The target is an acyl carrier-related protein from a peptide maturation system of Ruminiclostridium. Its binding site is a mostly helical surface, where a patch of aliphatic and aromatic side chains lies beside positively charged arginines.

Target sequence: MDNLVSDNIKEGLLNIFNQRFNIDFTKWDKDYYTKNLLGEDIQLSARDLLYIYFDVKSQFNITIPQEEIANGKFSTFGGIFEIVLSQIKLRKIS

The starting design was a helical minibinder of 64 residues: SLAILKAFALGKTDPDDVRDFRDAFRDDLPHVARHEPAMASEAGYREWMQFAQDRIDELEAEQA

Structure prediction before any mutation:
């Protein structure tokens, strides 16, 4: 069950990046999880991150806590994955 | 509400990144307003611009 949830989240996020930005992280080196999305390797803009935020909320039907944004966690693929997983788990408990 | 735009501005530590984010919506207001209705009004847009400018000023003061 948890592996299926994690795989579904990863696949959904990969699809957002592919659909919006034509980025296929599956062709990347395995450290893309920790690369800064605004950095030289990926070169997304701050506006791109906001639109990813809207897509993630809609795709997974979750809320994203403002403190996760304000602390900068929403700046890597891995950070976004952790936020989504955490919110889905919270939704299942409530 | 402007809360999420403000949160993104607070999450940046380079004033040039905040400056780019502040200006990103000047040419795309209809799109962002669909998700954040506060940006559809002149008052909301002015509040956003002021918040972003204050954050830029704060970061630049920290670098001085």
């Amino acid at each position: 069950m948890d592996n299926l949830v994690s795989d579904n989240i990863k696949e959904g996020l990969l699809n957002i990046f592919n659909q919006r930005f034509n980025i296929d992280f599956t062709k990347w080196d395995k450290d893309y999880y920790t690369k800064n999305l605004l950095g030289e390797d990926i070169q997304l803009s701050a506006r791109d991150l906001l639109y990813i935020y809207f897509d993630v909320k809609s795709q997974f039907n979750i809320t994203i806590p403002q403190e996760e944004i304000a602390n900068g966690k929403f700046s890597t693929f891995g950070g976004i994955f952790e936020i989504v997983l955490s919110q889905i788990k919270l939704r299942k408990i409530s | 509400s402007l809360a999420i735009l403000k949160a993104f501005a607070l999450g940046k530590t380079d004033p040039d990144d905040v400056r780019d984010f502040r200006d990103a919506f000047r040419d795309d207001l209809p799109h962002v307003a669909r998700h954040e209705p506060a940006m559809a009004s002149e008052a909301g847009y002015r509040e956003w611009m002021q918040f972003a400018q204050d954050r830029i000023d704060e970061l630049e003061a920290e670098q001085a």

The structures and binding effects described here, however plausible, were computed rather than measured. In the starting model, the binder's first helix lay against target Leu49, Leu50, Tyr53, Ile69, Ala70 and Phe74. Its second helix covered target Ala46, Arg47 and Leu50, while its third helix and the adjoining loops reached target Tyr51 and Phe54. Each trial mutated the best design so far, and mutations were carried forward only when predicted binding improved.

The first trial, p.Phe21Arg, replaced a ring in the binder's second helix that rested on target Ala46, Arg47 and Leu50. According to the prediction, this variant bound far worse than the starting design. It could not be placed reliably on the target, so its contacts were unknown. A positive charge was probably ill suited to a nonpolar spot beside target Arg47.

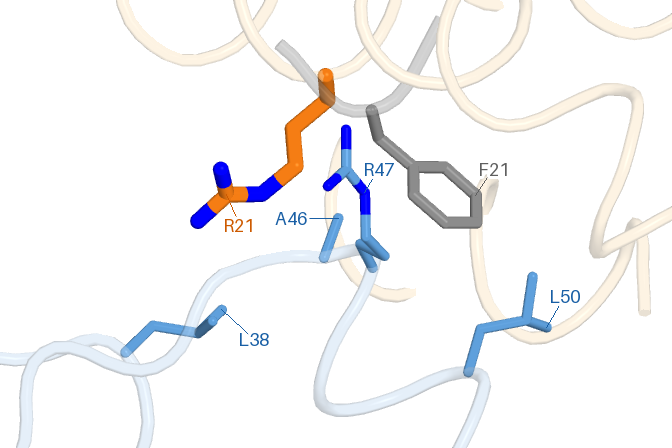
The p.Phe21Arg mutation, with the old side chain in gray, the new one in orange, and target Leu38, Ala46, Arg47 and Leu50 in blue. The close-ups each come from a single predicted structure, whose polar contacts are dashed; the text counts only contacts that most of the models share.

One turn along, p.Phe25Val shortened a side chain that touched target Arg47 and Leu50. The resulting binder was predicted to be about as tight as the starting design. Valine made no lasting contact, and binder Phe21 and Ala24 each lost an interaction with target Arg47. The ring at position 25 was apparently dispensable, despite sitting in the interface.

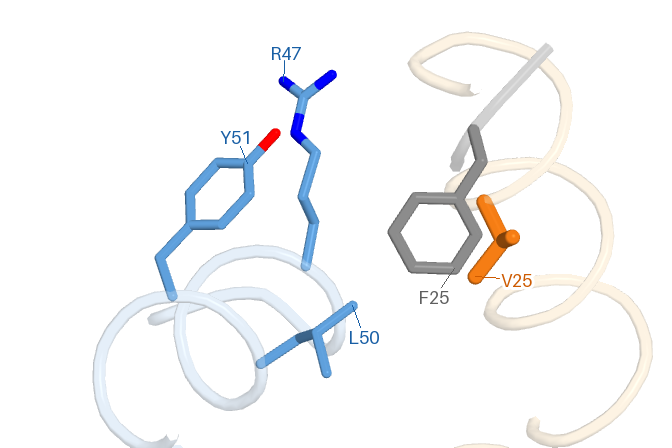
The p.Phe25Val mutation beside target Arg47, Leu50 and Tyr51.

The mutation p.Glu36Pro changed a binder loop residue that lay against target Phe54. It seemed unfavorable to computed binding. No dependable model of the complex emerged, although proline, which restricts the backbone, may have distorted the loop.

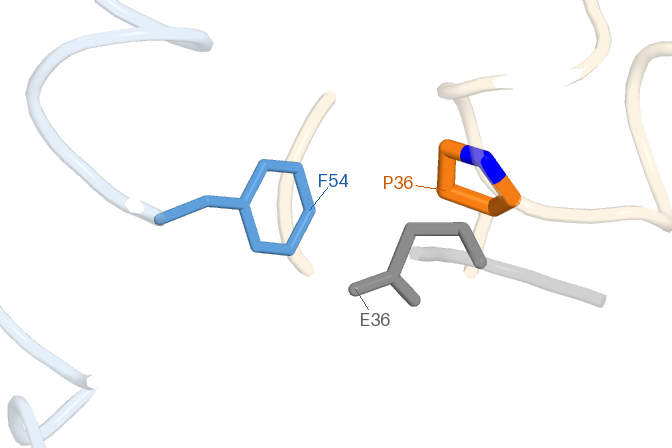
The p.Glu36Pro mutation beside target Phe54.

In p.Lys12Phe/p.Glu36Phe, two charged loop residues became aromatic. The lysine had touched target Ala46, and the glutamate target Phe54. According to the prediction, this variant bound far better than the starting design, and both mutations were carried forward. Binder Phe12 settled against target Leu38, Ala46 and Leu49, and binder Phe36 against target Leu50 and Phe54. Among other shifts, binder Asp17 and Asp20 gained contacts with target Ala46. The rings probably buried more nonpolar surface at both ends of the patch, but their separate shares could not be told apart.

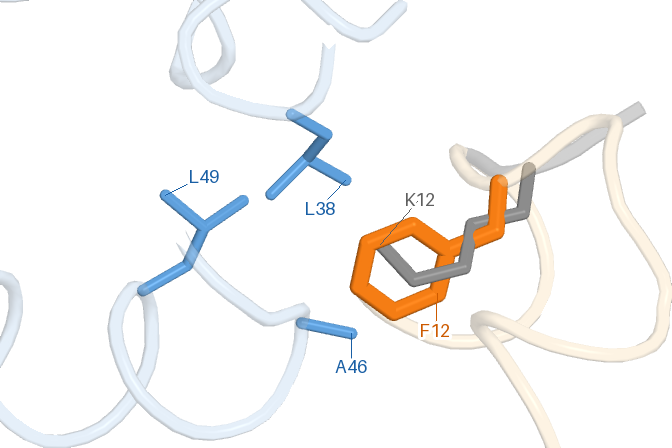
The p.Lys12Phe mutation with target Leu38, Ala46 and Leu49.

Next, p.Ile4Val trimmed a first-helix residue that contacted target Tyr53, Gln66 and Ile69. The modelled affinity was about that of the best design so far, and isoleucine stayed. Valine reached only target Tyr53, suggesting that the other contacts contributed little.

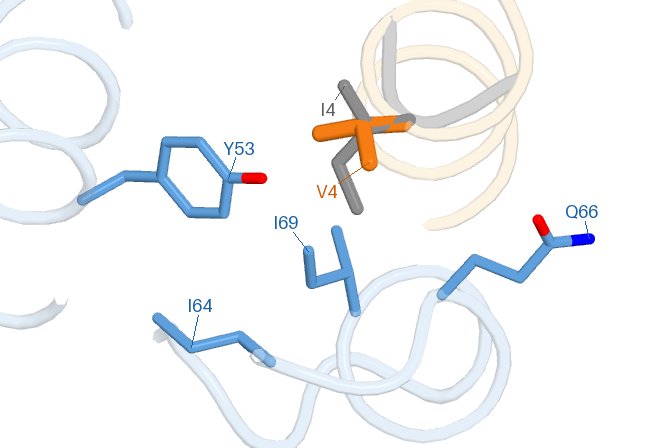
The p.Ile4Val mutation with target Tyr53, Ile64, Gln66 and Ile69.

The pair p.Ala3Tyr/p.Val32Thr altered a first-helix alanine that grazed target Gln66 and a third-helix valine that sat on target Leu50 and Tyr51. Together they appeared highly unfavorable to predicted binding. The tyrosine leaned on target Gln66, whereas the threonine held no stable contact. Placing a hydroxyl at a nonpolar contact may have been costly, though the bulky tyrosine could also have been responsible.

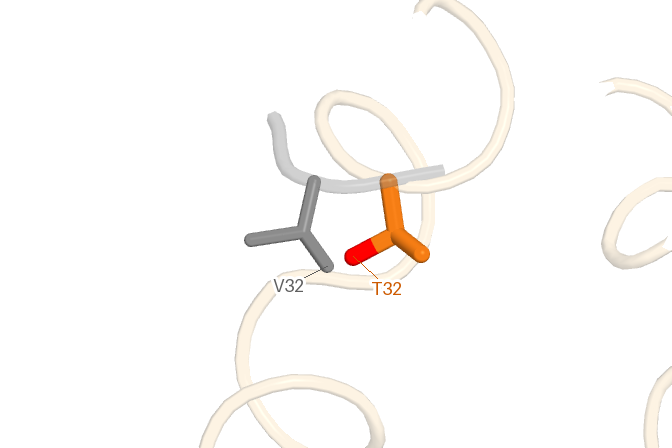
The p.Val32Thr mutation, with the old binder laid onto the new pose and no target residue near enough to draw.

The mutation p.Gly11Ser added a small side chain at the end of the first helix, where glycine had only brushed target Ile69, Ala70 and Gly72. The prediction had this variant binding better than the best design so far, and it was kept. Serine rested against target Ala70, plausibly filling a small gap while making the helix less flexible.

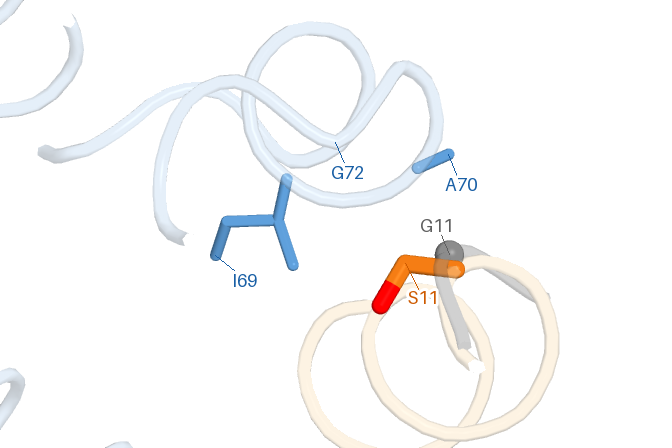
The p.Gly11Ser mutation with target Ile69, Ala70 and Gly72.

In p.Phe8Leu/p.Asp27Val, the original first-helix ring lay among target Leu49, Tyr53, Ile69 and Phe74, and the second-helix aspartate formed a salt bridge with target Arg47. The result was computed to be a much looser binder. Leucine contacted target Leu49, Leu50 and Ile69 but neither aromatic residue, and valine scarcely reached target Arg47. Lost aromatic packing was a likely cause, although the salt bridge disappeared at the same time.

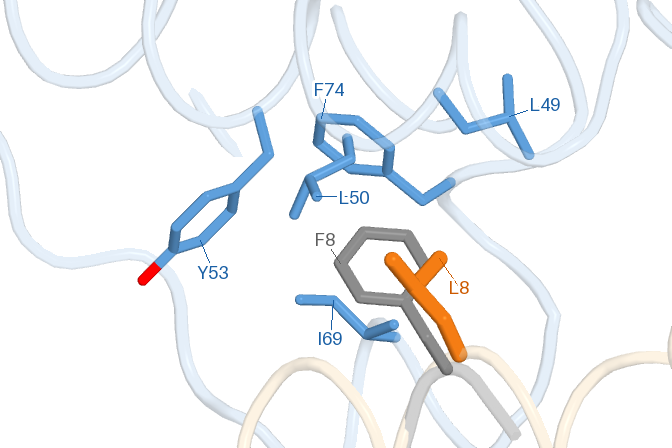
The p.Phe8Leu mutation with target Leu49, Leu50, Tyr53, Ile69 and Phe74.

With p.Ala3Asp, a charge replaced the alanine at the fringe of target Gln66. This seemed inconsequential for predicted binding, and alanine remained. Aspartate made fuller contact with that glutamine, but such an edge contact was apparently worth little.

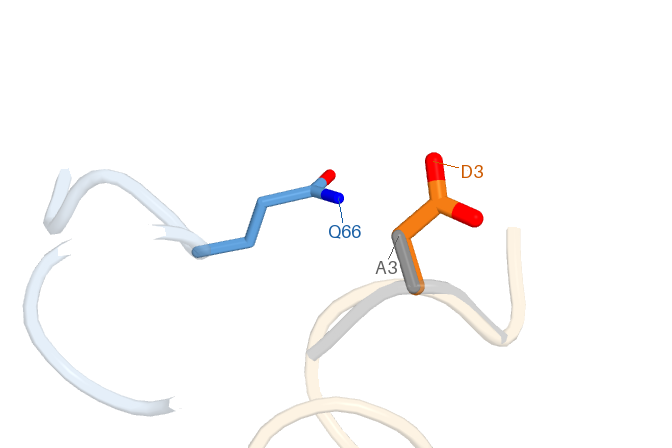
The p.Ala3Asp mutation beside target Gln66.

Both mutations in p.Asp20Gln/p.Phe25Met fell in the second helix. The aspartate had hydrogen-bonded to the backbone of target Ala46 and Arg47 and paired with the arginine's charge, while the phenylalanine touched target Leu50. According to the prediction, the variant bound worse. Methionine preserved the leucine contact. Glutamine touched target Ser45 and still bonded to the backbone of target Arg47, but lacked the salt bridge and the bond to target Ala46. Since position 25 had tolerated valine, the thinner polar network was the likelier explanation.

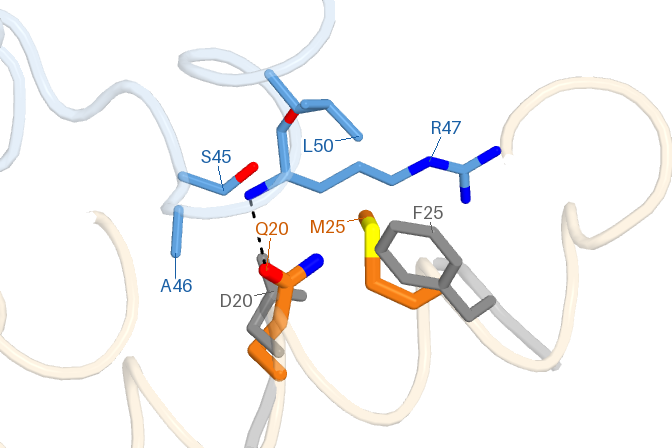
The p.Asp20Gln/p.Phe25Met mutations with target Ser45, Ala46, Arg47 and Leu50.

In the same helix, p.Ala24Asp/p.Phe25Tyr changed residues lying on target Arg47 and Leu50, respectively. The resulting binder was expected to be far looser than the best design so far. The new aspartate formed a salt bridge with target Arg47, and tyrosine still met target Leu50. However, binder Asp20 lost part of its hold on that arginine, so the new pairing may have disturbed a more useful arrangement.

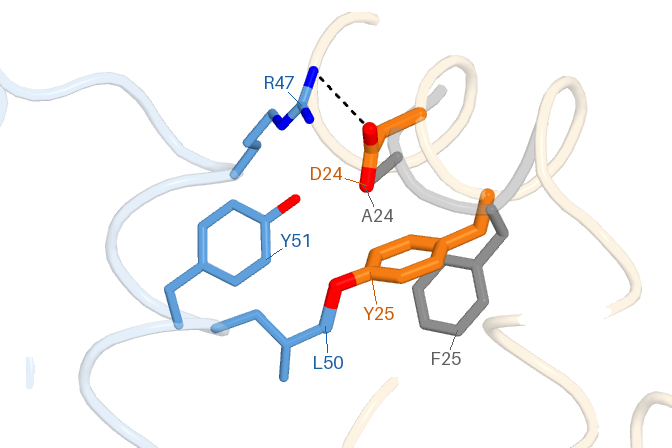
The p.Ala24Asp/p.Phe25Tyr mutations with target Arg47, Leu50 and Tyr51.

The following trial made p.Ala24Asp alone, again replacing the methyl group against target Arg47. It appeared strongly unfavorable to modelled binding. Aspartate touched the arginine without a salt bridge, binder Asp20 lost hydrogen bonds to target Ala46 and Arg47, and binder Asp17 left target Ala46. This mutation thus sufficed for a large predicted loss, probably because a larger, charged residue crowded the neighboring network.

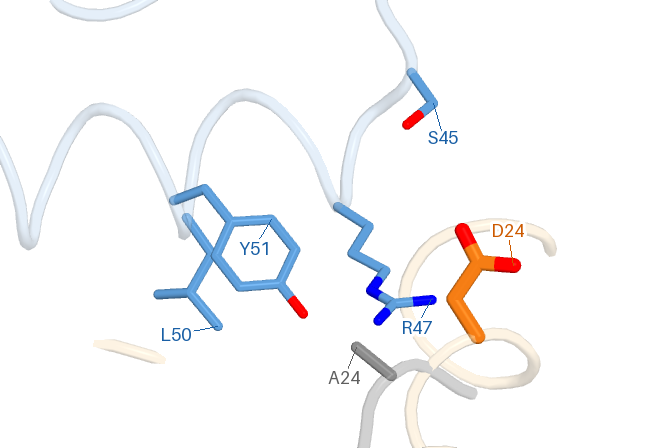
The p.Ala24Asp mutation with target Ser45, Arg47, Leu50 and Tyr51.

The pair p.Ser11Gln/p.Asp28Glu lengthened the serine on target Ala70 and a loop aspartate hydrogen-bonded to target Tyr51. By the prediction, this variant bound far worse. Glutamine reached target Ile69, Gly72 and Phe74, and glutamate kept the hydrogen bond, while binder His31 and Val32 slipped off target Tyr51 and Leu50, respectively. These mixed gains and losses did not clearly explain so large a drop.

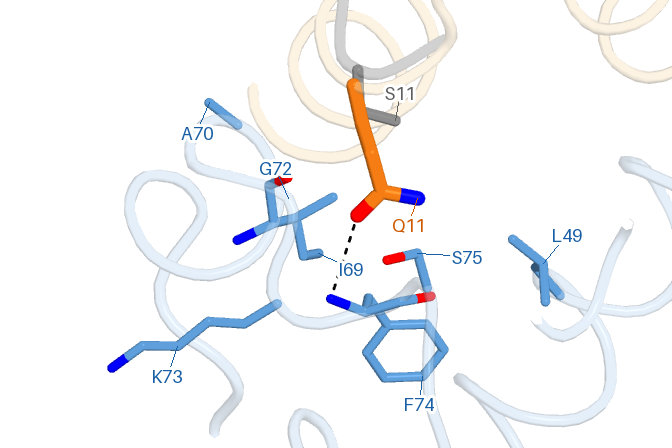
The p.Ser11Gln mutation with nearby target residues, including Ile69, Ala70, Gly72 and Phe74.

In p.Phe12Ala/p.Phe21Gln, two rings were replaced, the first lying on target Leu38, Ala46 and Leu49 and the second on target Ala46 and Leu50. The product was a far weaker binder in the calculation. Alanine made no persistent contact, glutamine touched only target Ala46, and binder Phe25 and Val32 came away from target Leu50. Less nonpolar burial was the probable cause, though neither mutation was isolated.

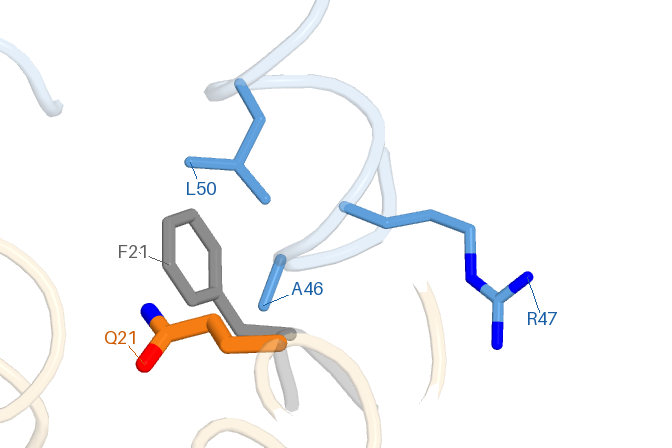
The p.Phe21Gln mutation with target Ala46, Arg47 and Leu50.

The mutations p.Asp27Phe/p.Phe36Tyr replaced an aspartate paired with target Arg47 and added a hydroxyl to the loop ring then touching target Leu50, Tyr53 and Phe54. They seemed very unfavorable to predicted binding. The new phenylalanine found no steady partner, tyrosine kept target Leu50 and Phe54 but not Tyr53, and binder Val32 lost its packing. Either the hydroxyl on a nonpolar surface or the loss of charge pairing could have contributed.

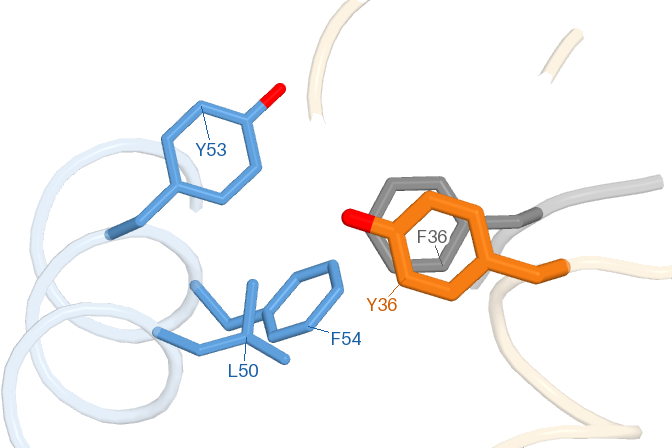
The p.Phe36Tyr mutation with target Leu50, Tyr53 and Phe54.

In p.Phe25Val/p.His31Arg, the old phenylalanine touched target Leu50 and the third-helix histidine touched target Tyr51. According to the prediction, the variant bound better than the best design so far, and both mutations were carried forward. Valine only skimmed target Leu50, while arginine stretched across target Tyr51 and Phe54, despite approaching the like charge of target Arg20. Binder Asp27 lost its salt bridge and binder Val32 its packing, so neither seemed essential. Arginine packs well against aromatic rings and may have supplied the gain, as the valine had been neutral in an earlier background, but it was never tested alone.

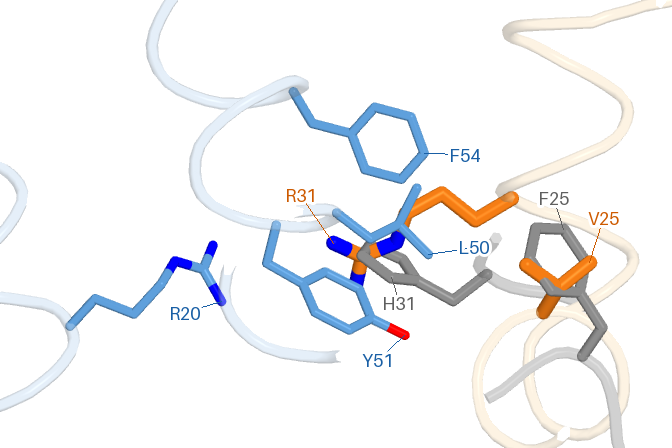
The p.Phe25Val/p.His31Arg mutations with target Arg20, Leu50, Tyr51 and Phe54.

The pair p.Phe8Val/p.Asp17Pro changed the ring amid target Leu49, Tyr53, Ile69 and Phe74, along with a second-helix aspartate on target Ala46. The resulting binder was predicted to be much looser. Valine retained only target Ile69, proline hardly met the target, and binder Asp20 lost its salt bridge to target Arg47. As with leucine, a smaller residue at position 8 probably left the pocket underfilled, though proline may have added to the loss.

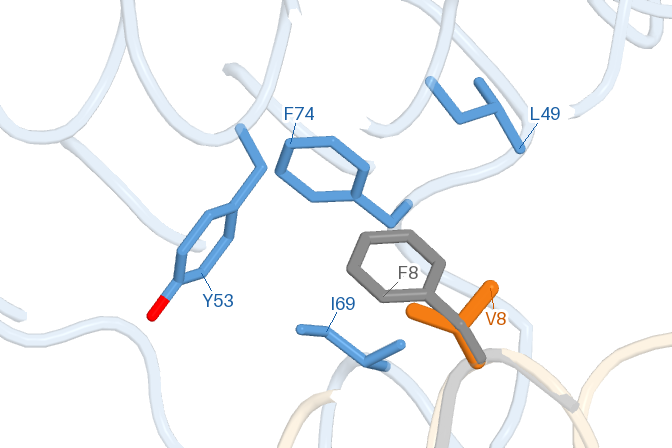
The p.Phe8Val mutation with target Leu49, Tyr53, Ile69 and Phe74.

The mutation p.Phe21Tyr added a hydroxyl to the ring on target Ala46 and Leu50. It appeared highly unfavorable to computed binding. Tyrosine kept target Leu50, but both it and binder Asp17 lost target Ala46. Taken with the arginine and glutamine variants, this suggested a snug site with little tolerance for polar groups.

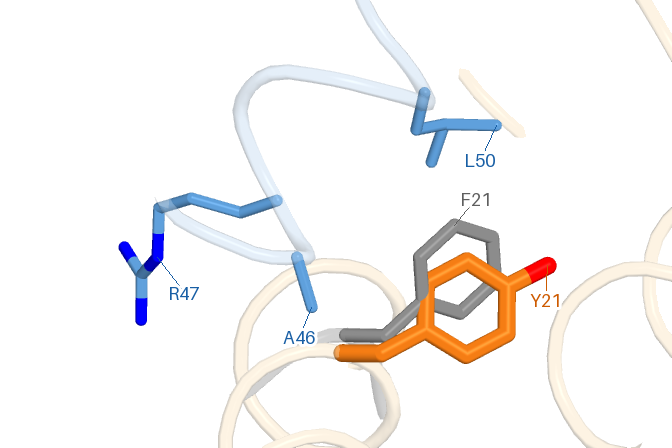
The p.Phe21Tyr mutation with target Ala46, Arg47 and Leu50.

The best design overall carried p.Gly11Ser/p.Lys12Phe/p.Phe25Val/p.His31Arg/p.Glu36Phe. It was predicted to bind far better than the starting design, with a confidently modelled interface.

Final sequence: SLAILKAFALSFTDPDDVRDFRDAVRDDLPRVARHFPAMASEAGYREWMQFAQDRIDELEAEQA

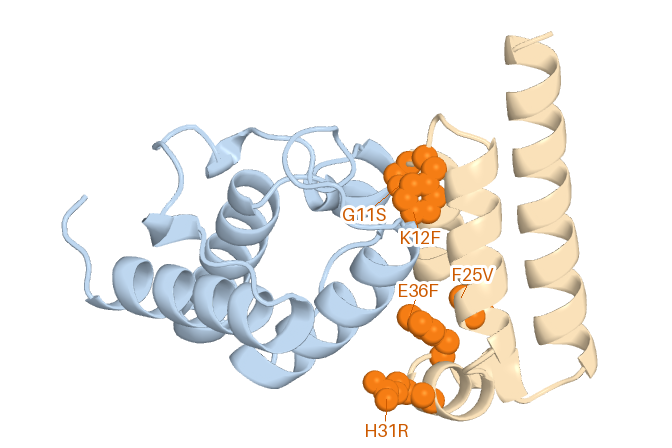
The whole final complex, with the target in pale blue, the binder in pale orange and side chains that differ from the start as orange spheres.

The predictions favored a binder that covered the target's nonpolar patch with phenylalanines: position 8 among target Leu49, Tyr53, Ile69 and Phe74, position 21 on target Ala46 and Leu50, and positions 12 and 36 at either end. The evidence was most direct at position 21, since the other rings were added or removed only alongside a second mutation. Around this core, they favored binder Asp20 bonded to target Ala46 and Arg47, small residues at binder positions 11 and 24 (serine and alanine), and binder Arg31 across target Tyr51 and Phe54, in company with binder Val25.

Binder positions 3, 4 and 25 each tolerated the single substitution tried there. The predictions disfavored polar groups at position 21, aspartate at 24 and proline at 36, as well as the variants with smaller side chains at 8. They gave no dependable reward for an added contact or salt bridge, particularly when it came at the expense of nonpolar packing or the hydrogen bonds around target Arg47.